The surface that this antibody Fv covers on its target, a bacterial DUF736 domain-containing protein, combines strands bearing hydrophobic and polar side chains with loops rich in acidic ones. Nothing here is measured: all structures and all effects on binding are computed predictions.

Target sequence: MATIGTFTSTENGFTGSIRTLALNVKARISRVENPSDKGPQFRVYAGSVELGAAWQKTSEQGRDYLSVKLDDPSFPAPIYATLAEVEGEDGLQLIWSRPNRD

Starting design: VH: EVQLVQSGAEVKKPGSSVKVSCKASGYSFSNSAISWVRQAPGQGLEWMGEIDLKFNSTYYAQKFQGRVTITADESTSTAYMELSSLRSEDTAVYYCARREDGEDNFDYWGQGTLVTVSS VL: NFMLTQPHSVSESPGKTVTISCTRSSGSIRIQGVQWYQQRPGSAPTTVIYRNDERPSGVPDRFSGSIDSSSNSASLTISGLKTEDEADYYCQSINPFTYIWVFGGGTKLTVL

Folding the sequences together gives this model.
Amino acid sequence: MATIGTFTSTENGFTGSIRTLALNVKARISRVENPSDKGPQFRVYAGSVELGAAWQKTSEQGRDYLSVKLDDPSFPAPIYATLAEVEGEDGLQLIWSRPNRD
Amino acid sequence: EVQLVQSGAEVKKPGSSVKVSCKASGYSFSNSAISWVRQAPGQGLEWMGEIDLKFNSTYYAQKFQGRVTITADESTSTAYMELSSLRSEDTAVYYCARREDGEDNFDYWGQGTLVTVSS
Amino acid sequence: NFMLTQPHSVSESPGKTVTISCTRSSGSIRIQGVQWYQQRPGSAPTTVIYRNDERPSGVPDRFSGSIDSSSNSASLTISGLKTEDEADYYCQSINPFTYIWVFGGGTKLTVL
């Protein structure tokens, strides 16, 4: 598990930054106008470049979060992360985990 | 000198629509948001939706989705809330409230508009 | 979405201190923030606290806000109670994921 970004709420979504060894960008997570039933509620941008999408979810404990998918031709695989509140931290944190890490 | 002045009280029949106006003055209307909040007699405050003029976006509480339309006319610095398919349960005082860009505070409120829905 | 739960009423004597609670059912009240509004009969609400503990200009410093993260609750504290403080008080917060503002059910403060 790693925090790869920090975000604050805005009227049209969230703004913040994403930082990994390969990625260091200011980012916007913008609400989709009239989303389809199964489509994302948000899209992720760096400037004019669309980096990905996000879906609003609710955990079994009743906490809302975003399930975020980042995918760009420069990535060897999509990056999956969660935008959520973290106890003891300010703002919202973008949290990545590597599946099957050994 | 920030003021929000709302249109006058209305009496409506079930099934009709009402459109309440909220005229703003004393600040930069284009860089703010107007929320609409209602209060049924003897009840609490209920957020209905918001128009954000900086981003030209509208947002609605799910309870009102499909029945409420929030608009604005920047040339007259006036926001509007239209509620359709009125029922007796929609009898309430309807307030507009300003939210400054990037703030959480509903810092100025209109005087309220009583809408009475009766048969 | 979430709920904000307030006591239905509280009462206290002039000069004393009262605390009104507001508990958020899901999501952090500290991170998402809480506002407090005062509403006198026949009047529109006015802000007494925003962003957890900040007072707008003109609000007396006997009004204060606080957060208890362990119970996910906020408190409005009014010290040196005056009869003019008798009003309904509402807490308010946001779900930033759905962009929905929510008010608590309101608390009637009686100053005896």

Binder residues are marked HC (heavy chain) or LC (light chain) and numbered sequentially along each chain. Each variant is made from the working design, the best so far, and compared with it.

The first mutation is LC S28G in CDR-L1, where the serine backbone forms a hydrogen bond with target Glu85. Predicted binding trails that of the working design, and the variant has no reliable pose. Glycine could make the same bond, so the cost may lie in a more flexible loop. Serine stays.

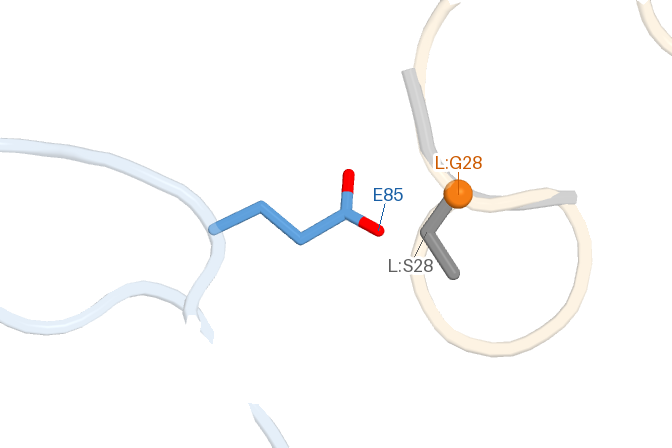
LC S28G beside target Glu85, with the old side chain in gray, the new in orange and target residues in blue. The close-ups each come from a single predicted structure, whose polar contacts are dashed; the text follows the consensus of the predictions, so the two can differ.

HC D101L replaces a CDR-H3 aspartate whose negative charge lies close to that of target Glu11. The mutation is expected to improve binding greatly. Leucine rests against Glu11, and relief of charge repulsion probably explains the gain. This variant becomes the working design.

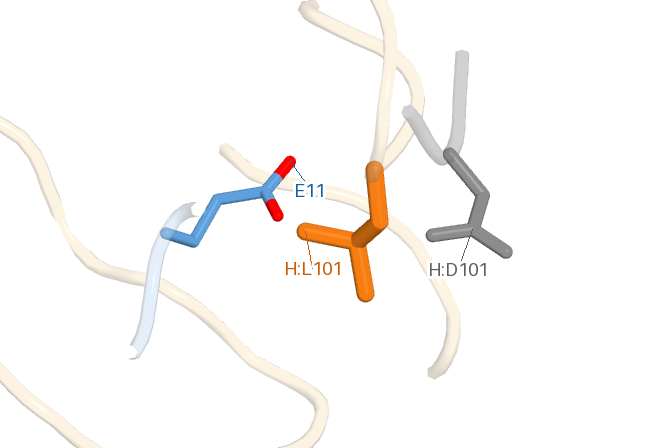
HC D101L beside target Glu11.

LC F97L alters CDR-L3, where the phenylalanine contacts target Phe14, Asp64, Tyr65, Leu66 and Leu92, and its backbone hydrogen-bonds to target Arg31. With this mutation applied, modelled binding is sharply reduced. No dependable pose emerges. Leucine is hydrophobic too, but it probably cannot fill the space of the broad ring, which is retained.

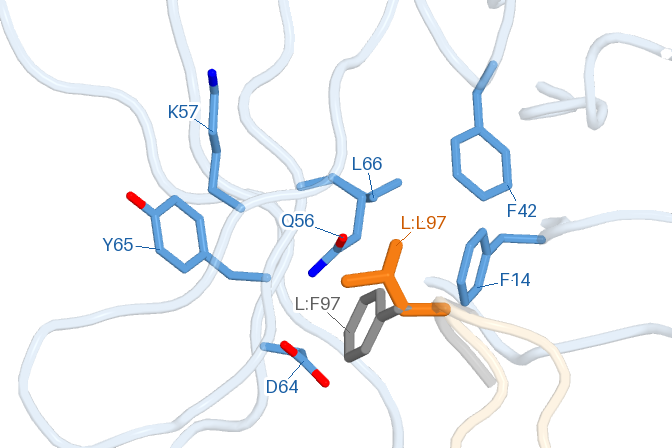
LC F97L laid onto the earlier design's pose, near target Phe14, Asp64, Tyr65 and Leu66.

LC F97K puts a lysine in place of the same ring, beside target Phe14, Asp64 and Leu66. Computed binding goes down steeply, and the variant is set aside. Its placement is uncertain, but any attraction to Asp64 seems too little to repay losing the ring and bringing a charge among nonpolar groups.

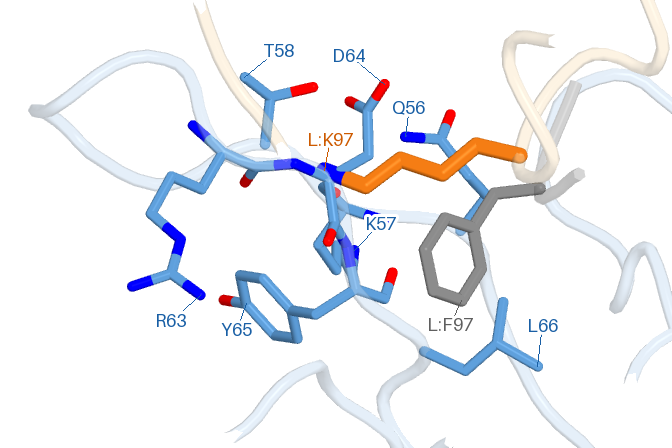
LC F97K laid onto the earlier design's pose, near target Asp64, Tyr65 and Leu66.

HC R99Q removes a CDR-H3 arginine that lies against target Glu11 and forms a salt bridge with it. The variant's predicted grip loosens greatly, and its contacts cannot be assigned. Glutamine is shorter and neutral, so loss of the charge pair is the likely cause. Arginine is kept.

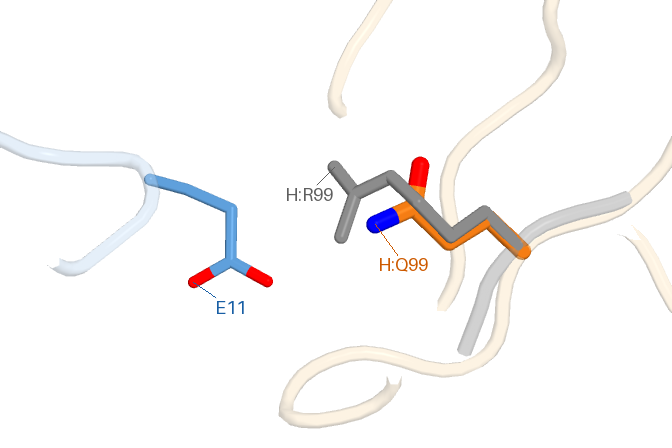
HC R99Q laid onto the earlier design's pose, beside target Glu11.

LC S28R substitutes a long, positive side chain for the serine whose backbone bonds to target Glu85. With arginine introduced, computed affinity falls a long way, and no clear pose results. Although the neighbouring target loops are acidic, this position may need a compact residue to preserve the shape of CDR-L1. The working design is unchanged.

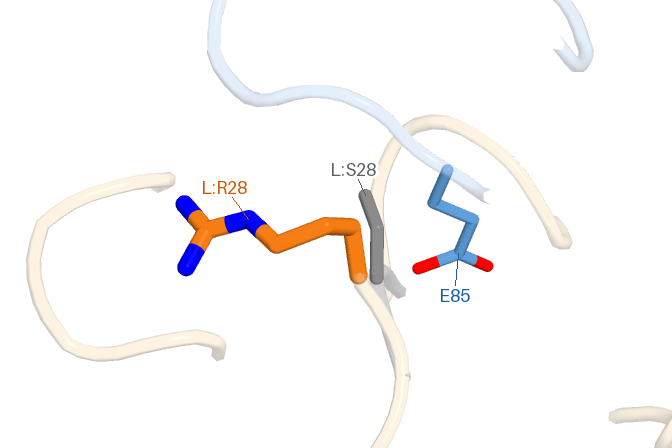
LC S28R beside target Glu85.

LC F97G deletes the side chain that sits among target Phe14, Tyr65, Leu66 and Leu92. Predicted binding trails far behind that of the working design, so phenylalanine remains. The variant cannot be placed with confidence, but glycine presumably leaves the hydrophobic patch uncovered and slackens the loop.

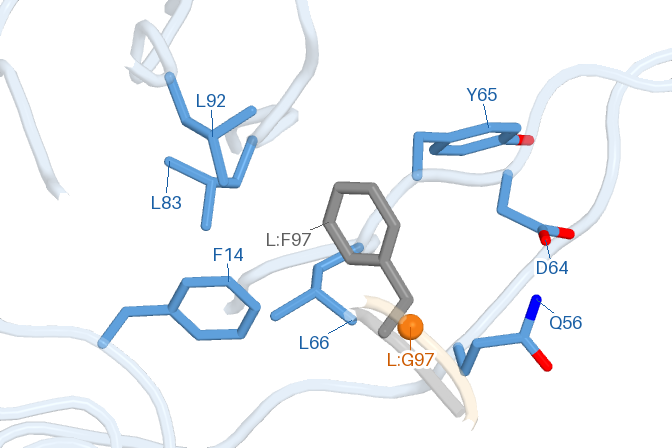
LC F97G laid onto the earlier design's pose, near target Phe14, Leu66, Leu83 and Leu92.

HC L101I exchanges the leucine touching target Glu11 for its β-branched isomer. This is expected to leave binding about as it is. Isoleucine also rests against Glu11, suggesting that exact shape matters little here. Leucine is carried forward.

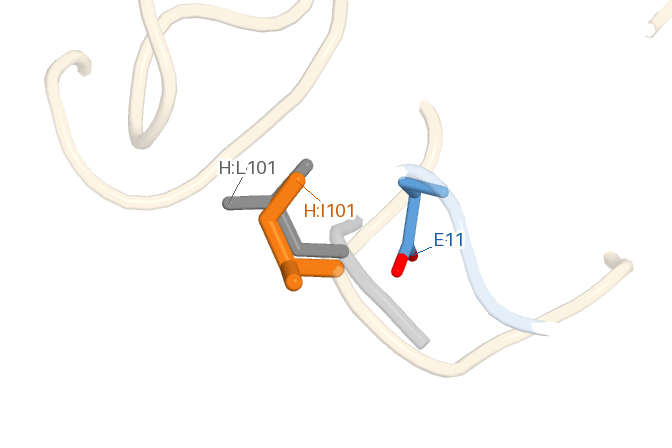
HC L101I beside target Glu11.

HC E103D shortens a CDR-H3 glutamate that only grazes target Glu11. With the mutation applied, predicted binding is roughly maintained. Aspartate makes equally marginal contact and carries the same charge, so the interface probably changes little. The working design keeps glutamate.

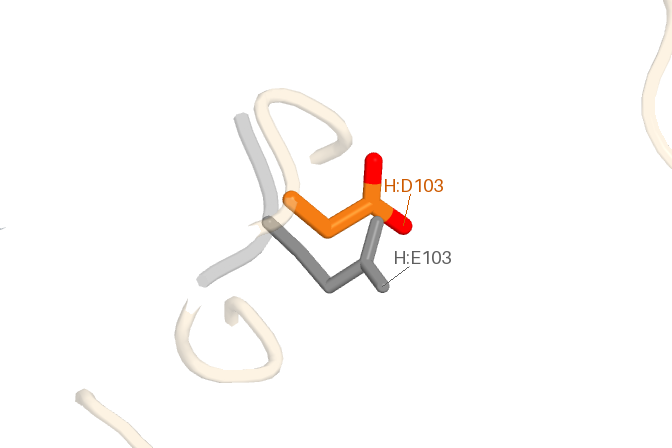
HC E103D, with no target residue close enough to be drawn.

HC Y59N replaces a CDR-H2 tyrosine that hydrogen-bonds to the backbone of target Glu11 and leans on target Arg31. Modelled binding goes down markedly, leaving no trustworthy pose. Asparagine can form hydrogen bonds, but is probably too short to reach the same partners. Tyrosine stays.

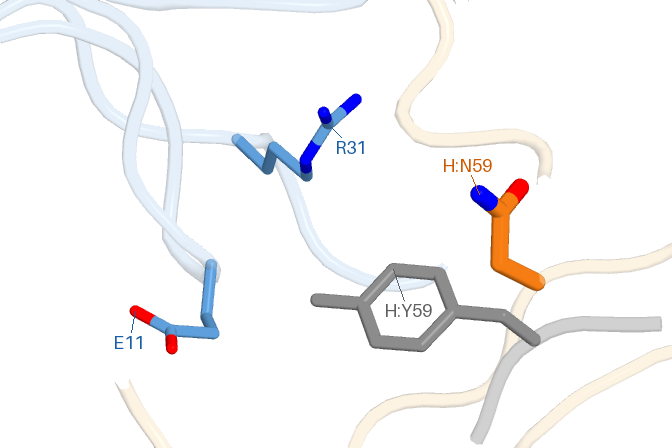
HC Y59N with target Glu11 and Arg31.

HC L101H puts a polar ring where leucine meets target Glu11. The computed grip neither tightens nor loosens appreciably. Histidine keeps the contact and adds a hydrogen bond to Glu11, to no clear advantage, and leucine is retained. The similar results for leucine, isoleucine and histidine suggest that what counts is the absence of aspartate's negative charge.

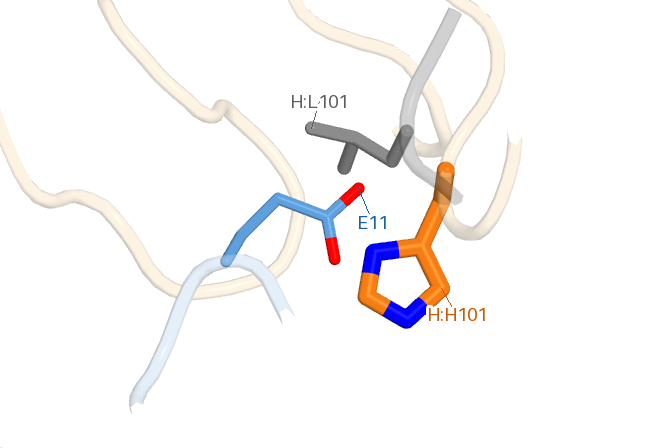
HC L101H beside target Glu11.

LC Y99G strips CDR-L3 of a tyrosine lying against target Glu11 and Arg31. With glycine introduced, predicted affinity falls sharply, and the variant is dropped. Its bound arrangement is unresolved, but the ring likely supplies both contact surface and support for the loop.

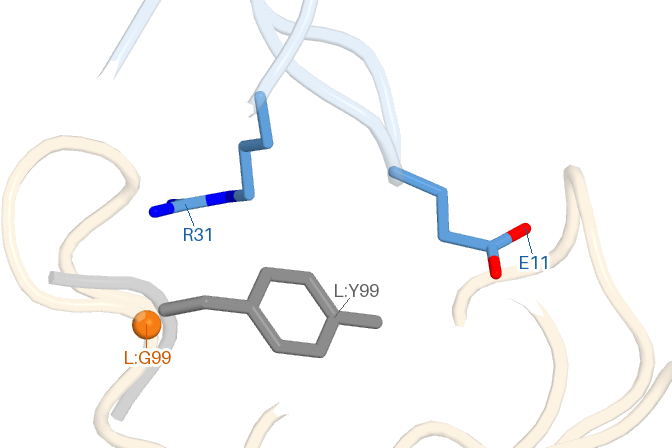
LC Y99G with target Glu11 and Arg31.

LC S28G now recurs in a design carrying HC Leu101, again replacing the serine whose backbone bonds to target Glu85. Computed binding falls far short of that of the working design. Once more the pose is uncertain, and serine stays. The penalty in both backgrounds supports the idea that serine helps position the backbone.

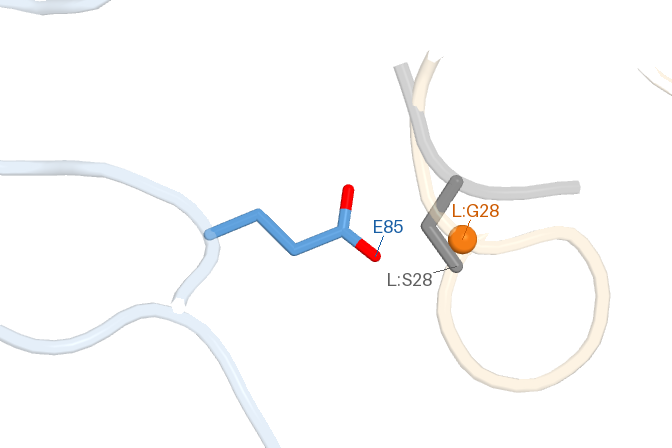
LC S28G with target Glu85.

LC P96H changes a CDR-L3 proline that touches target Phe14 and hydrogen-bonds through its backbone to target Arg31. The mutation is expected to improve binding greatly, and the variant becomes the working design. Histidine preserves these contacts and also reaches target Ser9. Around target Glu11, HC Lys54 gains a salt bridge, while HC Arg99 loses its own and HC Gly102 loses a backbone hydrogen bond. The gain may reflect the wider packing, this rearrangement, or both.

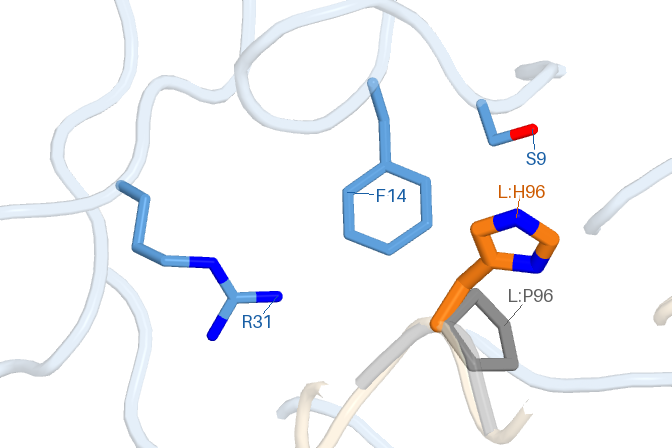
LC P96H with target Ser9, Phe14 and Arg31.

LC Q32Y replaces a CDR-L1 glutamine that hydrogen-bonds to target Glu85. With tyrosine in place, modelled binding is reduced. The new residue still bonds to Glu85 and also presses against it, but the heavy chain contacts shift. HC Arg99 and HC Gly102 recover their interactions with target Glu11, whereas HC Lys54 loses its salt bridge and HC Phe55 loses contact with target Glu11 and Asn12. The bulkier side chain may reseat the binder at a cost exceeding the local gain. Glutamine is kept.

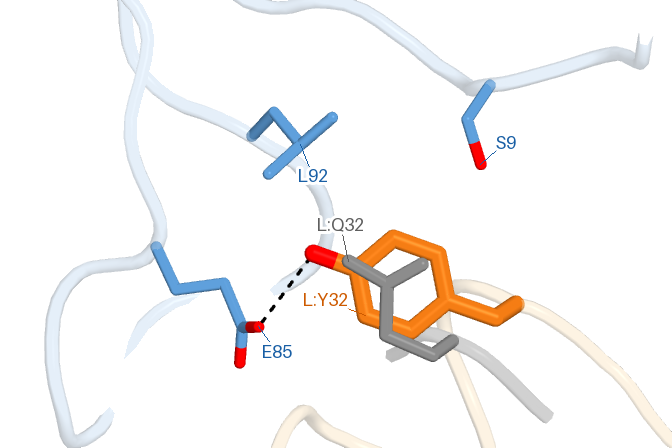
LC Q32Y with target Ser9, Glu85 and Leu92.

LC F97Y adds a hydroxyl to the ring nestled against target Phe14, Asp64, Tyr65, Leu66 and Leu92. Predicted binding goes down drastically, with no convincing pose, and phenylalanine remains. The site may lack either room or a hydrogen-bonding partner for the hydroxyl. Taken with leucine, lysine and glycine, this points to a close fit around a nonpolar ring.

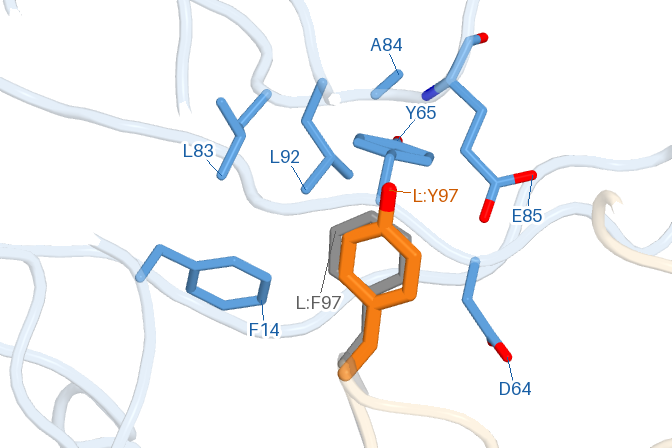
LC F97Y with target Phe14, Tyr65, Leu83 and Leu92.

HC F55Y adds a hydroxyl to the CDR-H2 phenylalanine that contacts target Glu11 and Asn12. The predicted grip tightens, and the mutation joins the working design. Tyrosine preserves the packing and adds a hydrogen bond to Glu11. The hydroxyl probably helps here, unlike at LC position 97, because this polar loop offers it a well-placed acceptor.

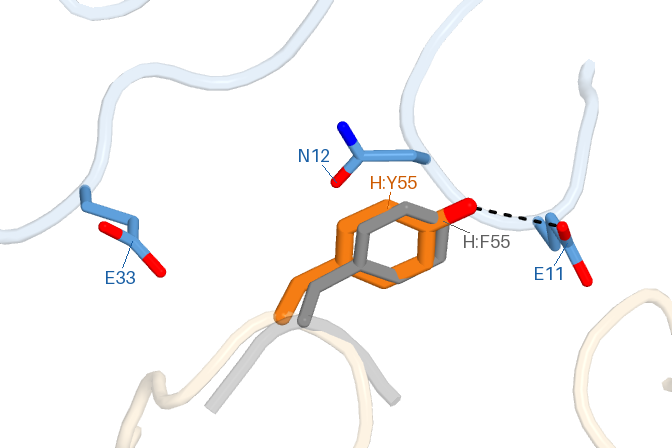
HC F55Y with target Glu11, Asn12 and Glu33.

The best design overall carries HC F55Y/D101L and LC P96H, and is predicted to bind far better than the start, with a confidently modelled interface.

Final design: VH: EVQLVQSGAEVKKPGSSVKVSCKASGYSFSNSAISWVRQAPGQGLEWMGEIDLKYNSTYYAQKFQGRVTITADESTSTAYMELSSLRSEDTAVYYCARRELGEDNFDYWGQGTLVTVSS VL: NFMLTQPHSVSESPGKTVTISCTRSSGSIRIQGVQWYQQRPGSAPTTVIYRNDERPSGVPDRFSGSIDSSSNSASLTISGLKTEDEADYYCQSINHFTYIWVFGGGTKLTVL

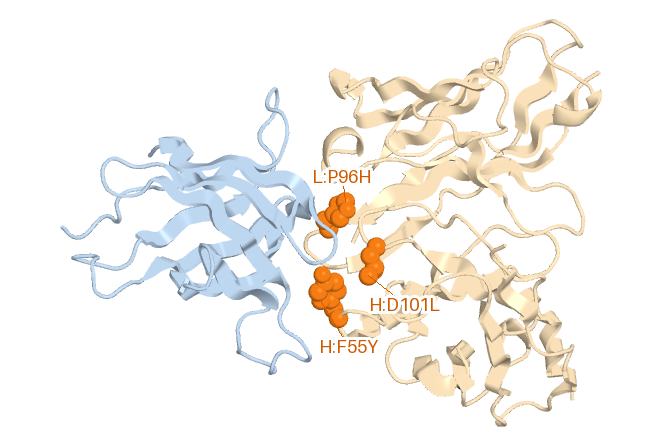
The final complex, with the target in pale blue, the binder in pale orange and side chains that differ from the start as orange spheres.

Against this target, the predictions favor a binder that fits the hydrophobic patch closely and offers suitable partners to the acidic loops. The patch around target Phe14, Leu66 and Leu92 calls for LC Phe97, flanked by LC His96 reaching target Ser9 and LC Tyr99 against target Arg31. Target Glu11 is best met by positive, hydrogen-bonding or neutral side chains, here HC Lys54, HC Tyr55 and HC Leu101, with isoleucine or histidine comparable to leucine. Target Glu85 suits the small LC Ser28 and the amide of LC Gln32. HC Arg99 and HC Tyr59 are prudent to keep: neither is among the final contacts, but both are costly to replace in an earlier background.

The predictions disfavor a negative charge at HC position 101, glycine or arginine at LC position 28, a bulky ring at LC position 32, loss of the ring at LC position 99, and a smaller, charged or hydroxylated substitute for LC Phe97.